# Supplementary Note: Sequence Determinants of a Nanobody Interface on Ribonuclease P Protein Component 4

The target is ribonuclease P protein component 4 from *Candidatus* Bathyarchaeota archaeon, possibly a single domain of it. Ribonuclease P is the enzyme that trims the 5′ leader from precursor tRNAs. The binder is a nanobody, and its residues are numbered sequentially along the chain.

Target sequence: MGGKLFKEIATEIIRDLLNRAEKIIKEDKDLSLAKRYAKLALDISTKCRIKLSYVSPHIICKKCETIMIPGKTCTIRIRSKRFKHLVITCLVCGRKIRKPVIY

Starting binder sequence: QVQLQESGGGLVAAGGSLRLSCAASGNIDGILNEGWYRQAPGKERELVASINRDGFTLYADSVKGRFTISRDNAKNTVYLAMASLKPEDTAVYYCAAIVDDDDDDDGEDYDAYKYWGQGTQVTVSS

Predicted starting complex, target first:
Amino acid sequence: MGGKLFKEIATEIIRDLLNRAEKIIKEDKDLSLAKRYAKLALDISTKCRIKLSYVSPHIICKKCETIMIPGKTCTIRIRSKRFKHLVITCLVCGRKIRKPVIY
Amino acid sequence: QVQLQESGGGLVAAGGSLRLSCAASGNIDGILNEGWYRQAPGKERELVASINRDGFTLYADSVKGRFTISRDNAKNTVYLAMASLKPEDTAVYYCAAIVDDDDDDDGEDYDAYKYWGQGTQVTVSS
Repeated sequence: MGGKLFKEIATEIIRDLLNRAEKIIKEDKDLSLAKRYAKLALDISTKCRIKLSYVSPHIICKKCETIMIPGKTCTIRIRSKRFKHLVITCLVCGRKIRKPVIY
Repeated sequence: QVQLQESGGGLVAAGGSLRLSCAASGNIDGILNEGWYRQAPGKERELVASINRDGFTLYADSVKGRFTISRDNAKNTVYLAMASLKPEDTAVYYCAAIVDDDDDDDGEDYDAYKYWGQGTQVTVSS
């Protein structure tokens, strides 16, 4: 019971941190602070063994730790050469992130 | 394909101001993002400010509140207005652009910024 409750609390903290990181980009345009919030969420997810994709729709650039906000910190394009996938380009560091379109 | 030309650098006293310009030409319709980077002697190149196609701006902490990036779409020119300049701002300033491409390769950070200007020197004297 304690371990399950701890994971539920950690999940809520991760969601809050990522929502705050998004607001910081959109409203304050404060890249450094947004990166600190995103990194903390990543660290908690790793320590508590929580997969971010299960608890939040947010994507974090693994190279520069910038939260990916379309039209702000990233662009999204759909590619369909072999099968449908998304290409997310981080506008801060230029890294491309590829995700299959399954859902 | 895209050419970028910087101008506006120079020598200025601490506390002074400069405005850098980056004129873009060529196949500019594909530009997704333009930015200013700087490199001081002995240091790595760092992002100063960027502006995307929709006008969203980002700044490095070290320049926030002192520098302003803007774009004149009629002239295809991005500006960096630099105020309250400090000796620490001394560097070569580079304009760079990310363009929309069909390449699926994983690029390095600066490889997605495929187009760079020649650089313009900014020197801030104490």

All structures and outcomes here are computed, not measured: each effect on binding is inferred from how a structure prediction model scores the interface. Whether any of these designs binds in reality is unknown.

In the starting model, all three CDRs and part of the framework meet the target. In CDR1, Leu32 packs on target Thr75, while Asn33 packs on target Leu91 and hydrogen-bonds to its backbone. In CDR2, Phe56 lies over target Ile25, Lys29 and Lys72, and Asn52 bonds to the backbone of target Gly71. The long, acidic CDR3 faces a basic surface: Asp100 and Asp102 form salt bridges with target Arg77, and Asp102 also reaches target Arg79. Nearby, Ile98 packs on target Leu91 and Ala112 on target Gly94. Framework residues Tyr37, Asp61 and Lys64 add hydrogen bonds, although Asp61 also sits close to the like-charged target Asp30.

## 1. Tyr59Leu

Tyr59 lies at the end of CDR2, where its side chain only grazes target Leu31. The replacement removes an aromatic ring and its hydroxyl but keeps a nonpolar side chain.

Grafting Tyr59Leu onto the parent sequence is predicted to leave its grip on the target essentially unchanged, so the parent sequence stands. Leu59 makes no lasting contact of its own. Elsewhere, Asp100 gains a salt bridge with target Arg79, and Tyr113 packs on target Gly94. The small effect probably reflects how little the original side chain contributes.

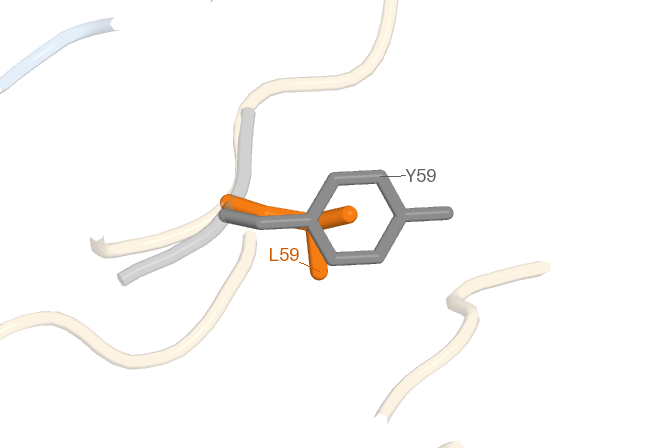
Close-up of Tyr59Leu, with the old side chain in gray and the new one in orange; no target residue, which would be blue, is close enough to be drawn. The close-ups each come from a single predicted structure, whose polar contacts are dashed; only those that persist from model to model count as bonds in the text.

## 2. Asp101Arg + Asp104Glu

Both positions are in CDR3. The backbone of Asp101 hydrogen-bonds to target Arg79, and that of Asp104 to target Arg98. The first replacement reverses a charge; the second keeps the charge on a longer side chain.

For this binder, the pair is computed to be roughly binding-neutral, and the parent sequence is retained. The pose shifts. Arg101 comes only lightly against target Arg77, and Glu104 finds no stable partner. Phe56 gives up target Ile25 and Lys29 for Asp28, while Ile98 gains packing on target Gly94. These exchanges may offset one another, but the separate effects of the two replacements cannot be told apart.

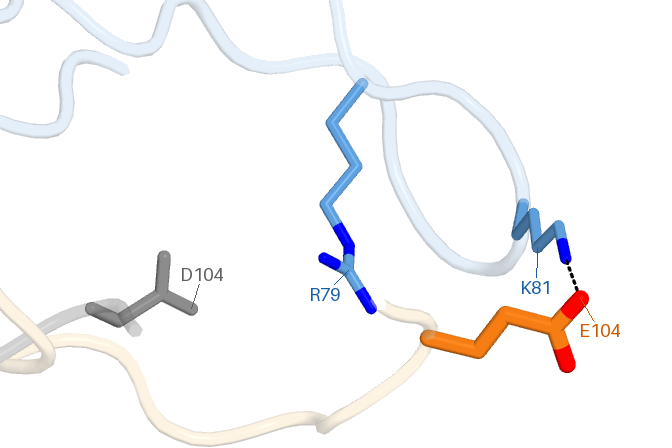
Close-up of Asp104Glu, with the old binder laid onto the new pose and target residues Arg79 and Lys81 drawn.

## 3. Asn33Ile + Asp109Trp

Asn33, in CDR1, packs on target Leu91 and hydrogen-bonds to its backbone. Asp109, in CDR3, has no stable target contact. Isoleucine cannot supply the side-chain hydrogen bond, and tryptophan is much larger than aspartate.

Binding with Asn33Ile + Asp109Trp is predicted to worsen by a large margin, so neither replacement is carried forward. The model no longer settles on a trustworthy placement, which leaves no new contacts to interpret. The bulk of Trp109 may be hard to accommodate, but the pair does not show which replacement is responsible.

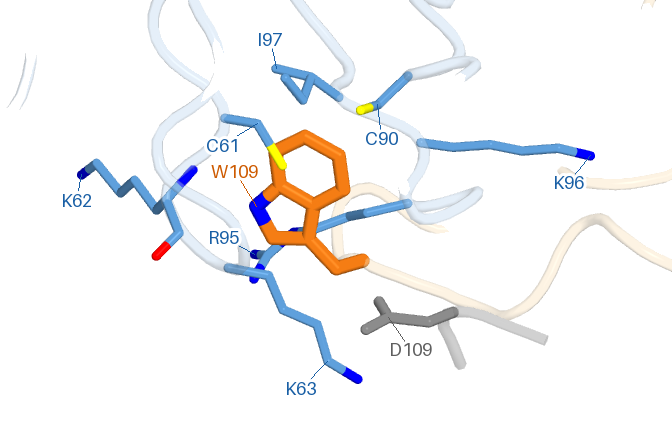
Close-up of Asp109Trp, with the variant laid onto the earlier design's pose and target residues Cys61, Lys62, Lys63, Cys90, Arg95, Lys96 and Ile97 drawn.

## 4. Ile98Glu + Asp109Thr

Ile98, at the start of CDR3, packs on target Leu91. Asp109 still lacks a stable partner. One replacement introduces a negative charge and the other removes one.

Ile98Glu + Asp109Thr is expected to leave binding to the target about unchanged, and the parent sequence remains in place. Glu98 forms a salt bridge with target Arg77 and both bonds to and packs on target Thr89; Thr109 contacts nothing lastingly. The pose moves, and Phe56 loses target Ile25 and Lys29. A plausible reading is that the new charge pairing compensates for the lost nonpolar packing.

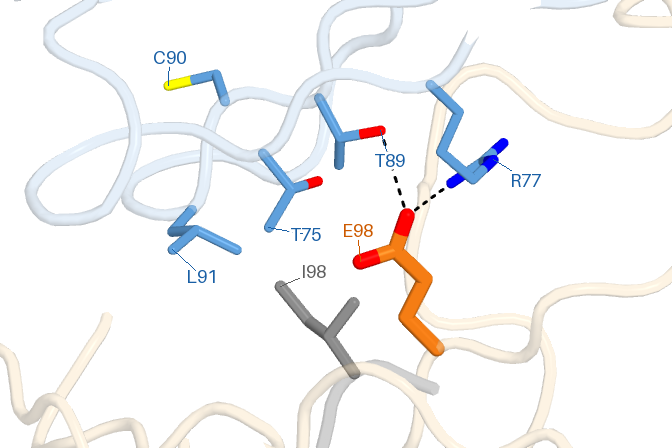
Close-up of Ile98Glu, with target residues Thr75, Arg77, Thr89, Cys90 and Leu91 drawn.

## 5. Phe56Gly + Glu108Tyr

Phe56 is the broad aromatic contact of CDR2, covering target Ile25, Lys29 and Lys72. Glu108, in CDR3, makes no stable contact. Glycine removes the first side chain entirely, while tyrosine replaces a charge with an aromatic ring.

Grafting Phe56Gly + Glu108Tyr onto the parent sequence is predicted to leave its grip on the target much as before, and the parent sequence is kept. Gly56 loses the whole aromatic contact, and Tyr108 only brushes target Lys96. In a shifted pose, Leu32 packs on target Arg77 and Leu58 on target Leu31. This rearrangement may cover the loss, though the share due to each replacement is unknown.

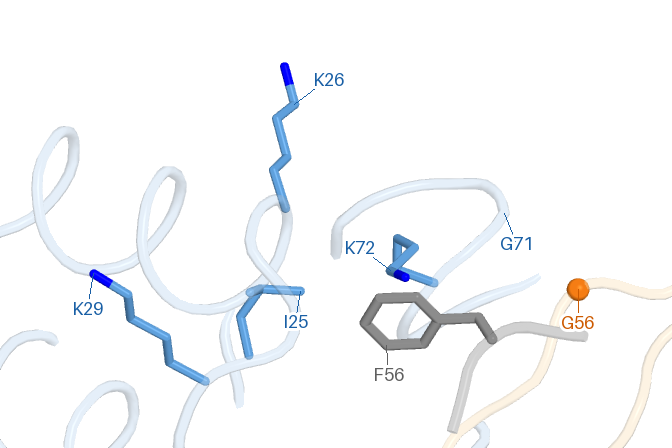
Close-up of Phe56Gly, with target residues Ile25, Lys26, Lys29, Gly71 and Lys72 drawn.

## 6. Thr57Leu + Ala112Ile

Thr57, in CDR2, lightly touches target Lys29. Ala112, near the end of CDR3, packs on target Gly94. Both replacements bring larger, nonpolar side chains.

For this binder, Thr57Leu + Ala112Ile is computed to hinder binding severely, and the parent sequence is unchanged. No reliable arrangement of the interface emerges. Added bulk against Gly94 could be a problem, but Leu57 may be equally to blame.

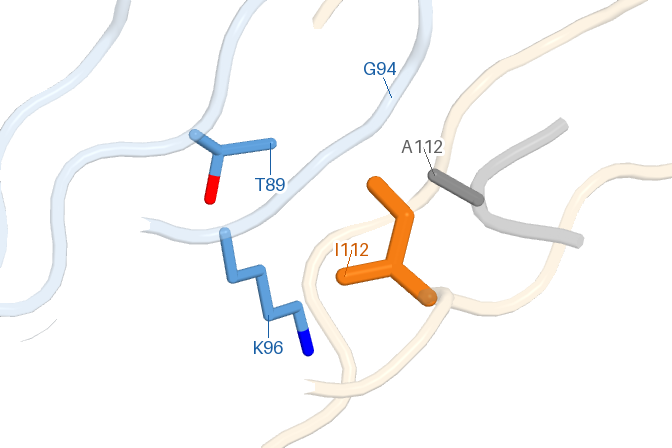
Close-up of Ala112Ile, with the variant laid onto the earlier design's pose and target residues Thr89, Gly94 and Lys96 drawn.

## 7. Leu58Glu

Leu58, in CDR2, sits lightly against target Lys29, Thr73 and Val92. Glutamate exchanges its nonpolar side chain for a negative charge.

Binding with Leu58Glu is predicted to worsen greatly, so Leu58 stays. The modelled interface is too uncertain to read contacts from. Even with target Lys29 nearby, a charged side chain appears poorly suited to this partly nonpolar site.

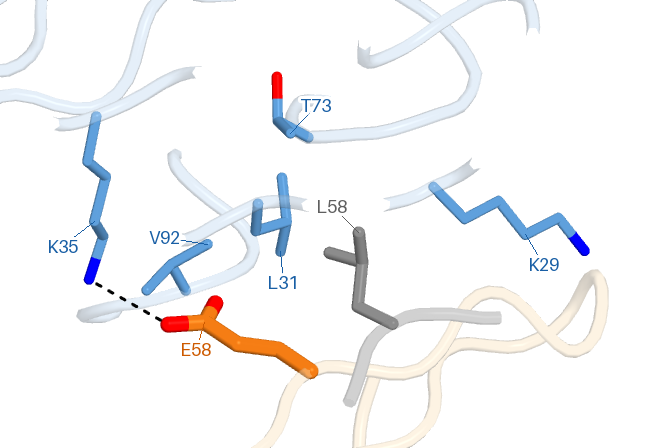
Close-up of Leu58Glu, with target residues Lys29, Leu31, Lys35, Thr73 and Val92 drawn.

## 8. Glu108Pro + Ala112Asp

In the parent sequence, Glu108 has no stable target contact and Ala112 packs on target Gly94. Proline removes a charge from CDR3, and aspartate adds one a few residues later.

Glu108Pro + Ala112Asp is predicted to weaken binding to the target, and the parent sequence carries on without it. The placement is again unreliable, so the contacts do not explain the decline. Nor can it be assigned to one replacement.

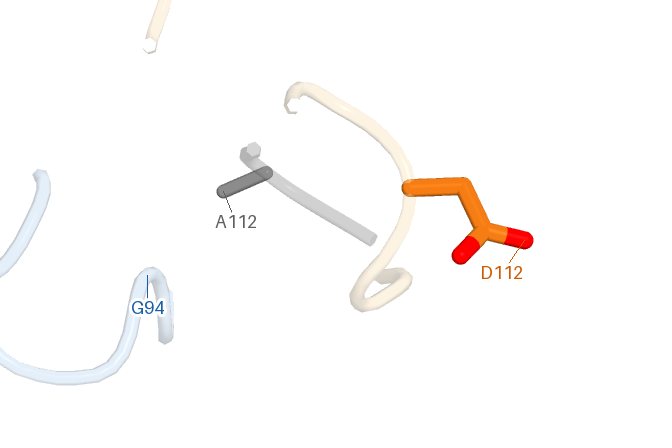
Close-up of Ala112Asp, with the variant laid onto the earlier design's pose and target residue Gly94 drawn.

## 9. Leu58Lys

This replacement returns to Leu58 and its light contacts with target Lys29, Thr73 and Val92, now with a positive charge.

Grafting Leu58Lys onto the parent sequence is expected to loosen its grip on the target by a wide margin, and leucine is retained. No dependable pose is available. Because both charge signs are predicted to do badly here, the polarity of a charged group is a likelier problem than its sign.

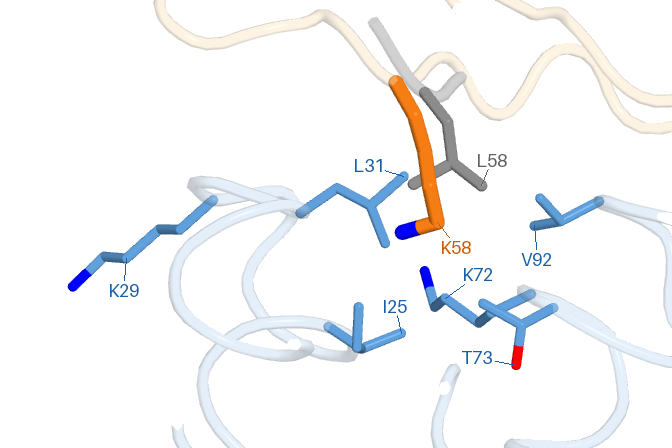
Close-up of Leu58Lys, with target residues Ile25, Leu31, Lys29, Lys72, Thr73 and Val92 drawn.

## 10. Leu58Trp

The same leucine is now replaced by a large aromatic residue, which keeps the site mostly nonpolar but adds considerable bulk.

For this binder, Leu58Trp is computed to hinder binding, and the parent sequence again keeps Leu58. The model gives no clear account of where Trp58 would rest. Its size is the probable difficulty, since it remains largely nonpolar.

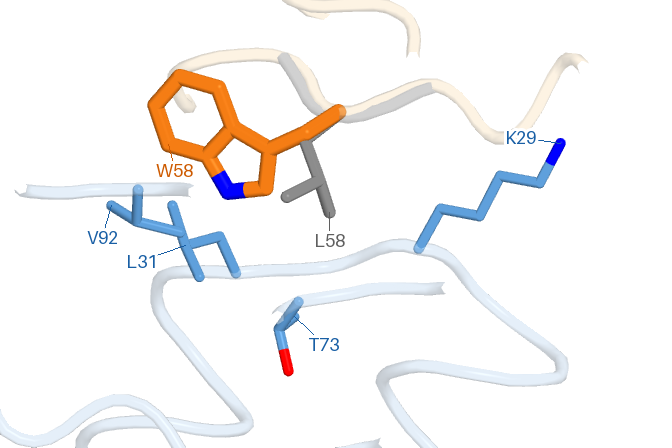
Close-up of Leu58Trp, with the variant laid onto the earlier design's pose and target residues Lys29, Leu31, Thr73 and Val92 drawn.

## 11. Asp104Ala

Asp104, in CDR3, hydrogen-bonds through its backbone to target Arg98. Alanine removes the acidic side chain.

Binding with Asp104Ala is predicted to worsen, so Asp104 is kept. The new interface cannot be placed with confidence. Losing a negative charge near a basic surface may contribute, although the parent contacts show only a backbone bond at this position.

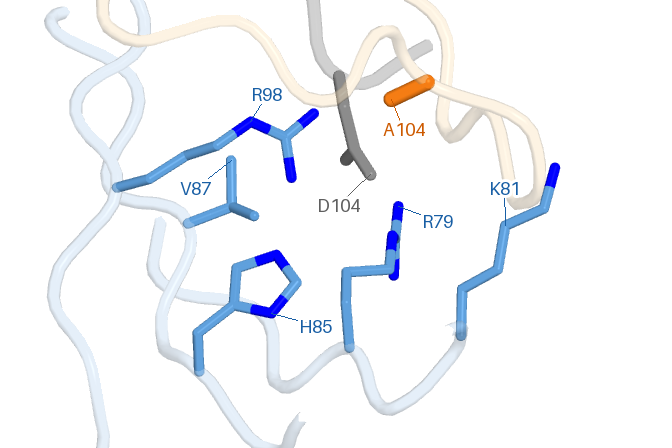
Close-up of Asp104Ala, with target residues Arg79, Lys81, His85, Val87 and Arg98 drawn.

## 12. Gly107Asp

Gly107 lies in the acidic stretch of CDR3 without a stable target contact. Aspartate adds another negative charge.

Gly107Asp is expected to leave binding to the target roughly unchanged, and the parent sequence is not altered. Asp107 itself engages nothing lastingly, while neighboring Asp109 gains a salt bridge with target Arg95. The new side chain's lack of contact fits the small effect.

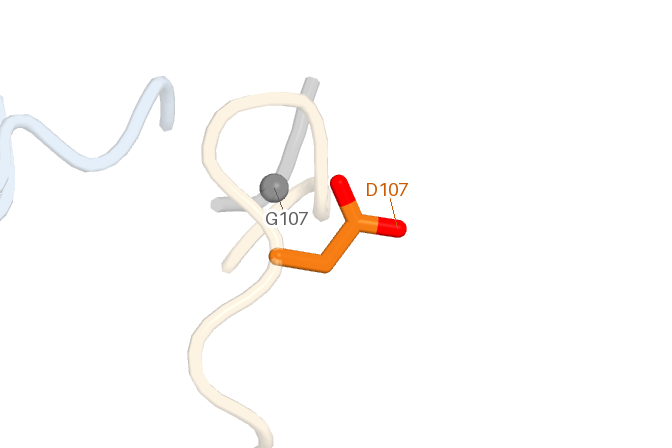
Close-up of Gly107Asp, with the old binder laid onto the new pose; no target residue is close enough to be drawn.

## 13. Asp100Gln + Asp109Pro

Asp100 packs on target Arg77 and forms a salt bridge with it; Asp109 has no stable partner in the parent sequence. Both replacements remove a negative charge from CDR3.

Grafting Asp100Gln + Asp109Pro onto the parent sequence is predicted to loosen its grip on the target, and both aspartates remain. No trustworthy contacts can be read from the new model. Neutral Gln100 cannot form the salt bridge with Arg77, a plausible cause, but Pro109 may also contribute.

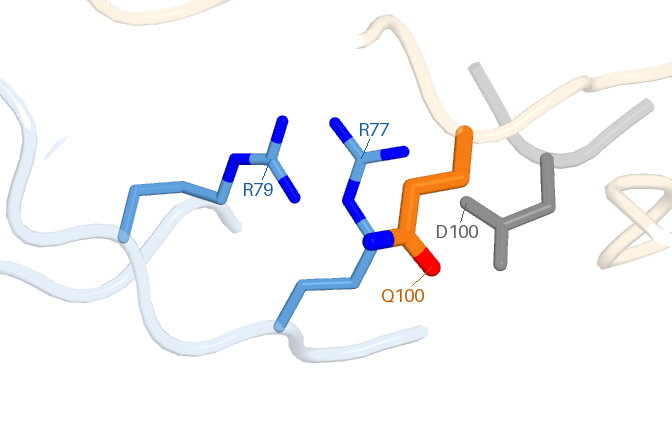
Close-up of Asp100Gln, with target residues Arg77 and Arg79 drawn.

## 14. Thr57Pro

Thr57 sits between Phe56 and Leu58 in CDR2 and lightly touches target Lys29. Proline replaces its polar side chain with a compact, nonpolar ring.

For this binder, Thr57Pro is computed to help binding greatly, and it is carried forward into a new parent sequence. Pro57 packs on target Lys29. Leu58 now packs on target Ile25 and Leu31, and Leu32 on target Leu91, while Tyr113 loses its bond to the Leu91 backbone. The compact ring probably suits the nonpolar part of the lysine side chain.

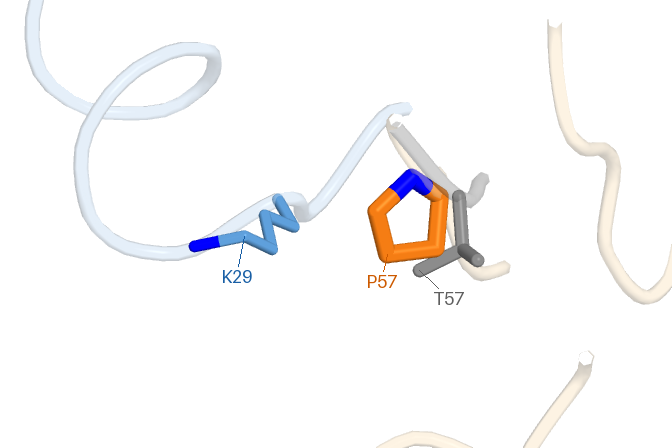
Close-up of Thr57Pro, with target residue Lys29 drawn.

## 15. Glu108Pro

In the parent sequence, which now carries Pro57, the backbone of Glu108 hydrogen-bonds to target Arg98. Here proline replaces Glu108 alone.

Binding with Glu108Pro is predicted to worsen by a large margin, so Glu108 is retained. Pro108 only skims target Arg95, Lys96 and Arg98. Asp105 picks up a backbone bond to Arg98, but Leu32 loses Leu91, Asn52 loses its bond to Gly71, and Phe56 loses Ile25. The losses across CDR1 and CDR2 plausibly outweigh the gains.

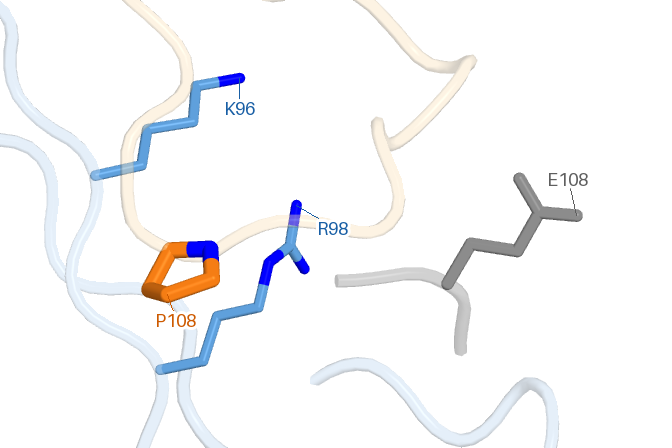
Close-up of Glu108Pro, with the old binder laid onto the new pose and target residues Lys96 and Arg98 drawn.

## 16. Asn33Ala + Asp109Glu

The parent sequence still has Asn33 packed on target Leu91 and bonded to its backbone, while Asp109 lightly touches target Lys96. Alanine is smaller and nonpolar; glutamate keeps the acidic charge on a longer side chain.

Asn33Ala + Asp109Glu is predicted to strengthen binding to the target, and both replacements enter the parent sequence. Ala33 keeps the packing on Leu91 without the hydrogen bond, and Glu109 lightly meets target Arg98. Asn52 gains a bond to the Lys72 backbone, while Asp105 loses its packing on Lys81. Small, nonpolar Ala33 may suit Leu91, but the benefit cannot be divided between the two replacements.

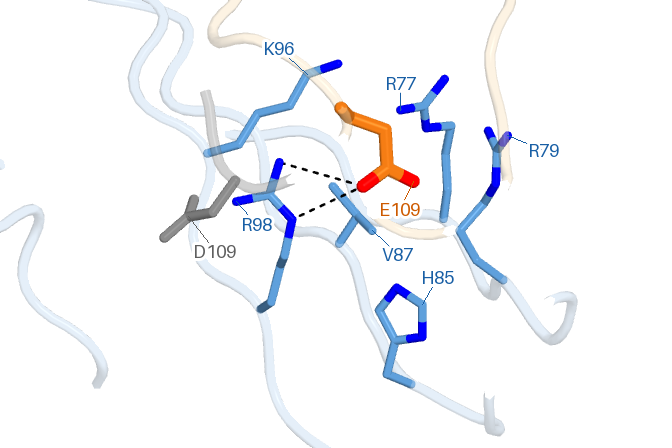
Close-up of Asp109Glu, with the old binder laid onto the new pose and target residues Arg77, Arg79, His85, Val87, Lys96 and Arg98 drawn.

## Final design and what this target favors

The best design overall carries Asn33Ala, Thr57Pro and Asp109Glu. It is predicted to bind far better than the starting design, with a confidently modelled interface.

Final binder sequence: QVQLQESGGGLVAAGGSLRLSCAASGNIDGILAEGWYRQAPGKERELVASINRDGFPLYADSVKGRFTISRDNAKNTVYLAMASLKPEDTAVYYCAAIVDDDDDDDGEEYDAYKYWGQGTQVTVSS

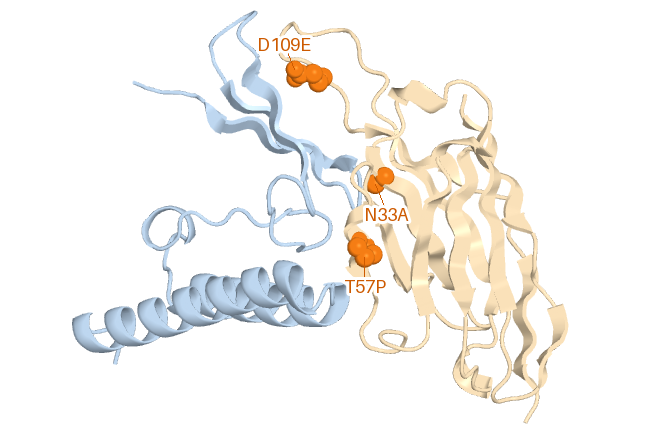
The whole final complex, with the target in pale blue, the binder in pale orange, and the side chains that differ from the start shown as orange spheres.

The predictions favor a binder that combines compact nonpolar contacts with a well-placed acidic CDR3. On the nonpolar side, Leu58 packs on target Ile25, Lys29 and Leu31. Glutamate, lysine and tryptophan are each predicted to do worse there, so a mid-sized, uncharged side chain looks best. Next to it, proline at position 57 has the clearest support, having been tested alone. Leucine at 57 fares badly only alongside Ala112Ile, so its own effect is unresolved.

At position 33, small alanine packs on target Leu91 and belongs to a favorable pair, whereas isoleucine belongs to an unfavorable one. Ala112 packs on target Gly94; isoleucine and aspartate there both appear in weakened pairs, which makes a small residue the cautious choice. Phe56 makes broad contacts in the final model, yet its loss is tolerated alongside Glu108Tyr, so it is not shown to be essential.

On the charged side, the final model pairs Asp100 with target Arg77 and Lys96, Glu108 with Arg82, and Asp111 with Arg95. Keeping these acids is sensible, although the evidence from replacements is uneven. Proline at 108 is harmful when tested alone, while tyrosine there is tolerated within a pair. Alanine at 104 is unfavorable, but glutamate is tolerated alongside Asp101Arg. More acid is not automatically better: Gly107Asp brings no clear gain.

Some positions appear permissive. Tyr59 can become leucine at little predicted cost, perhaps because its final hydrogen bonds to target Lys29 and Leu31 run through the backbone. Ile98 can become glutamate, at least alongside Asp109Thr. The main things to avoid are charge or excess bulk at position 58 and proline at position 108.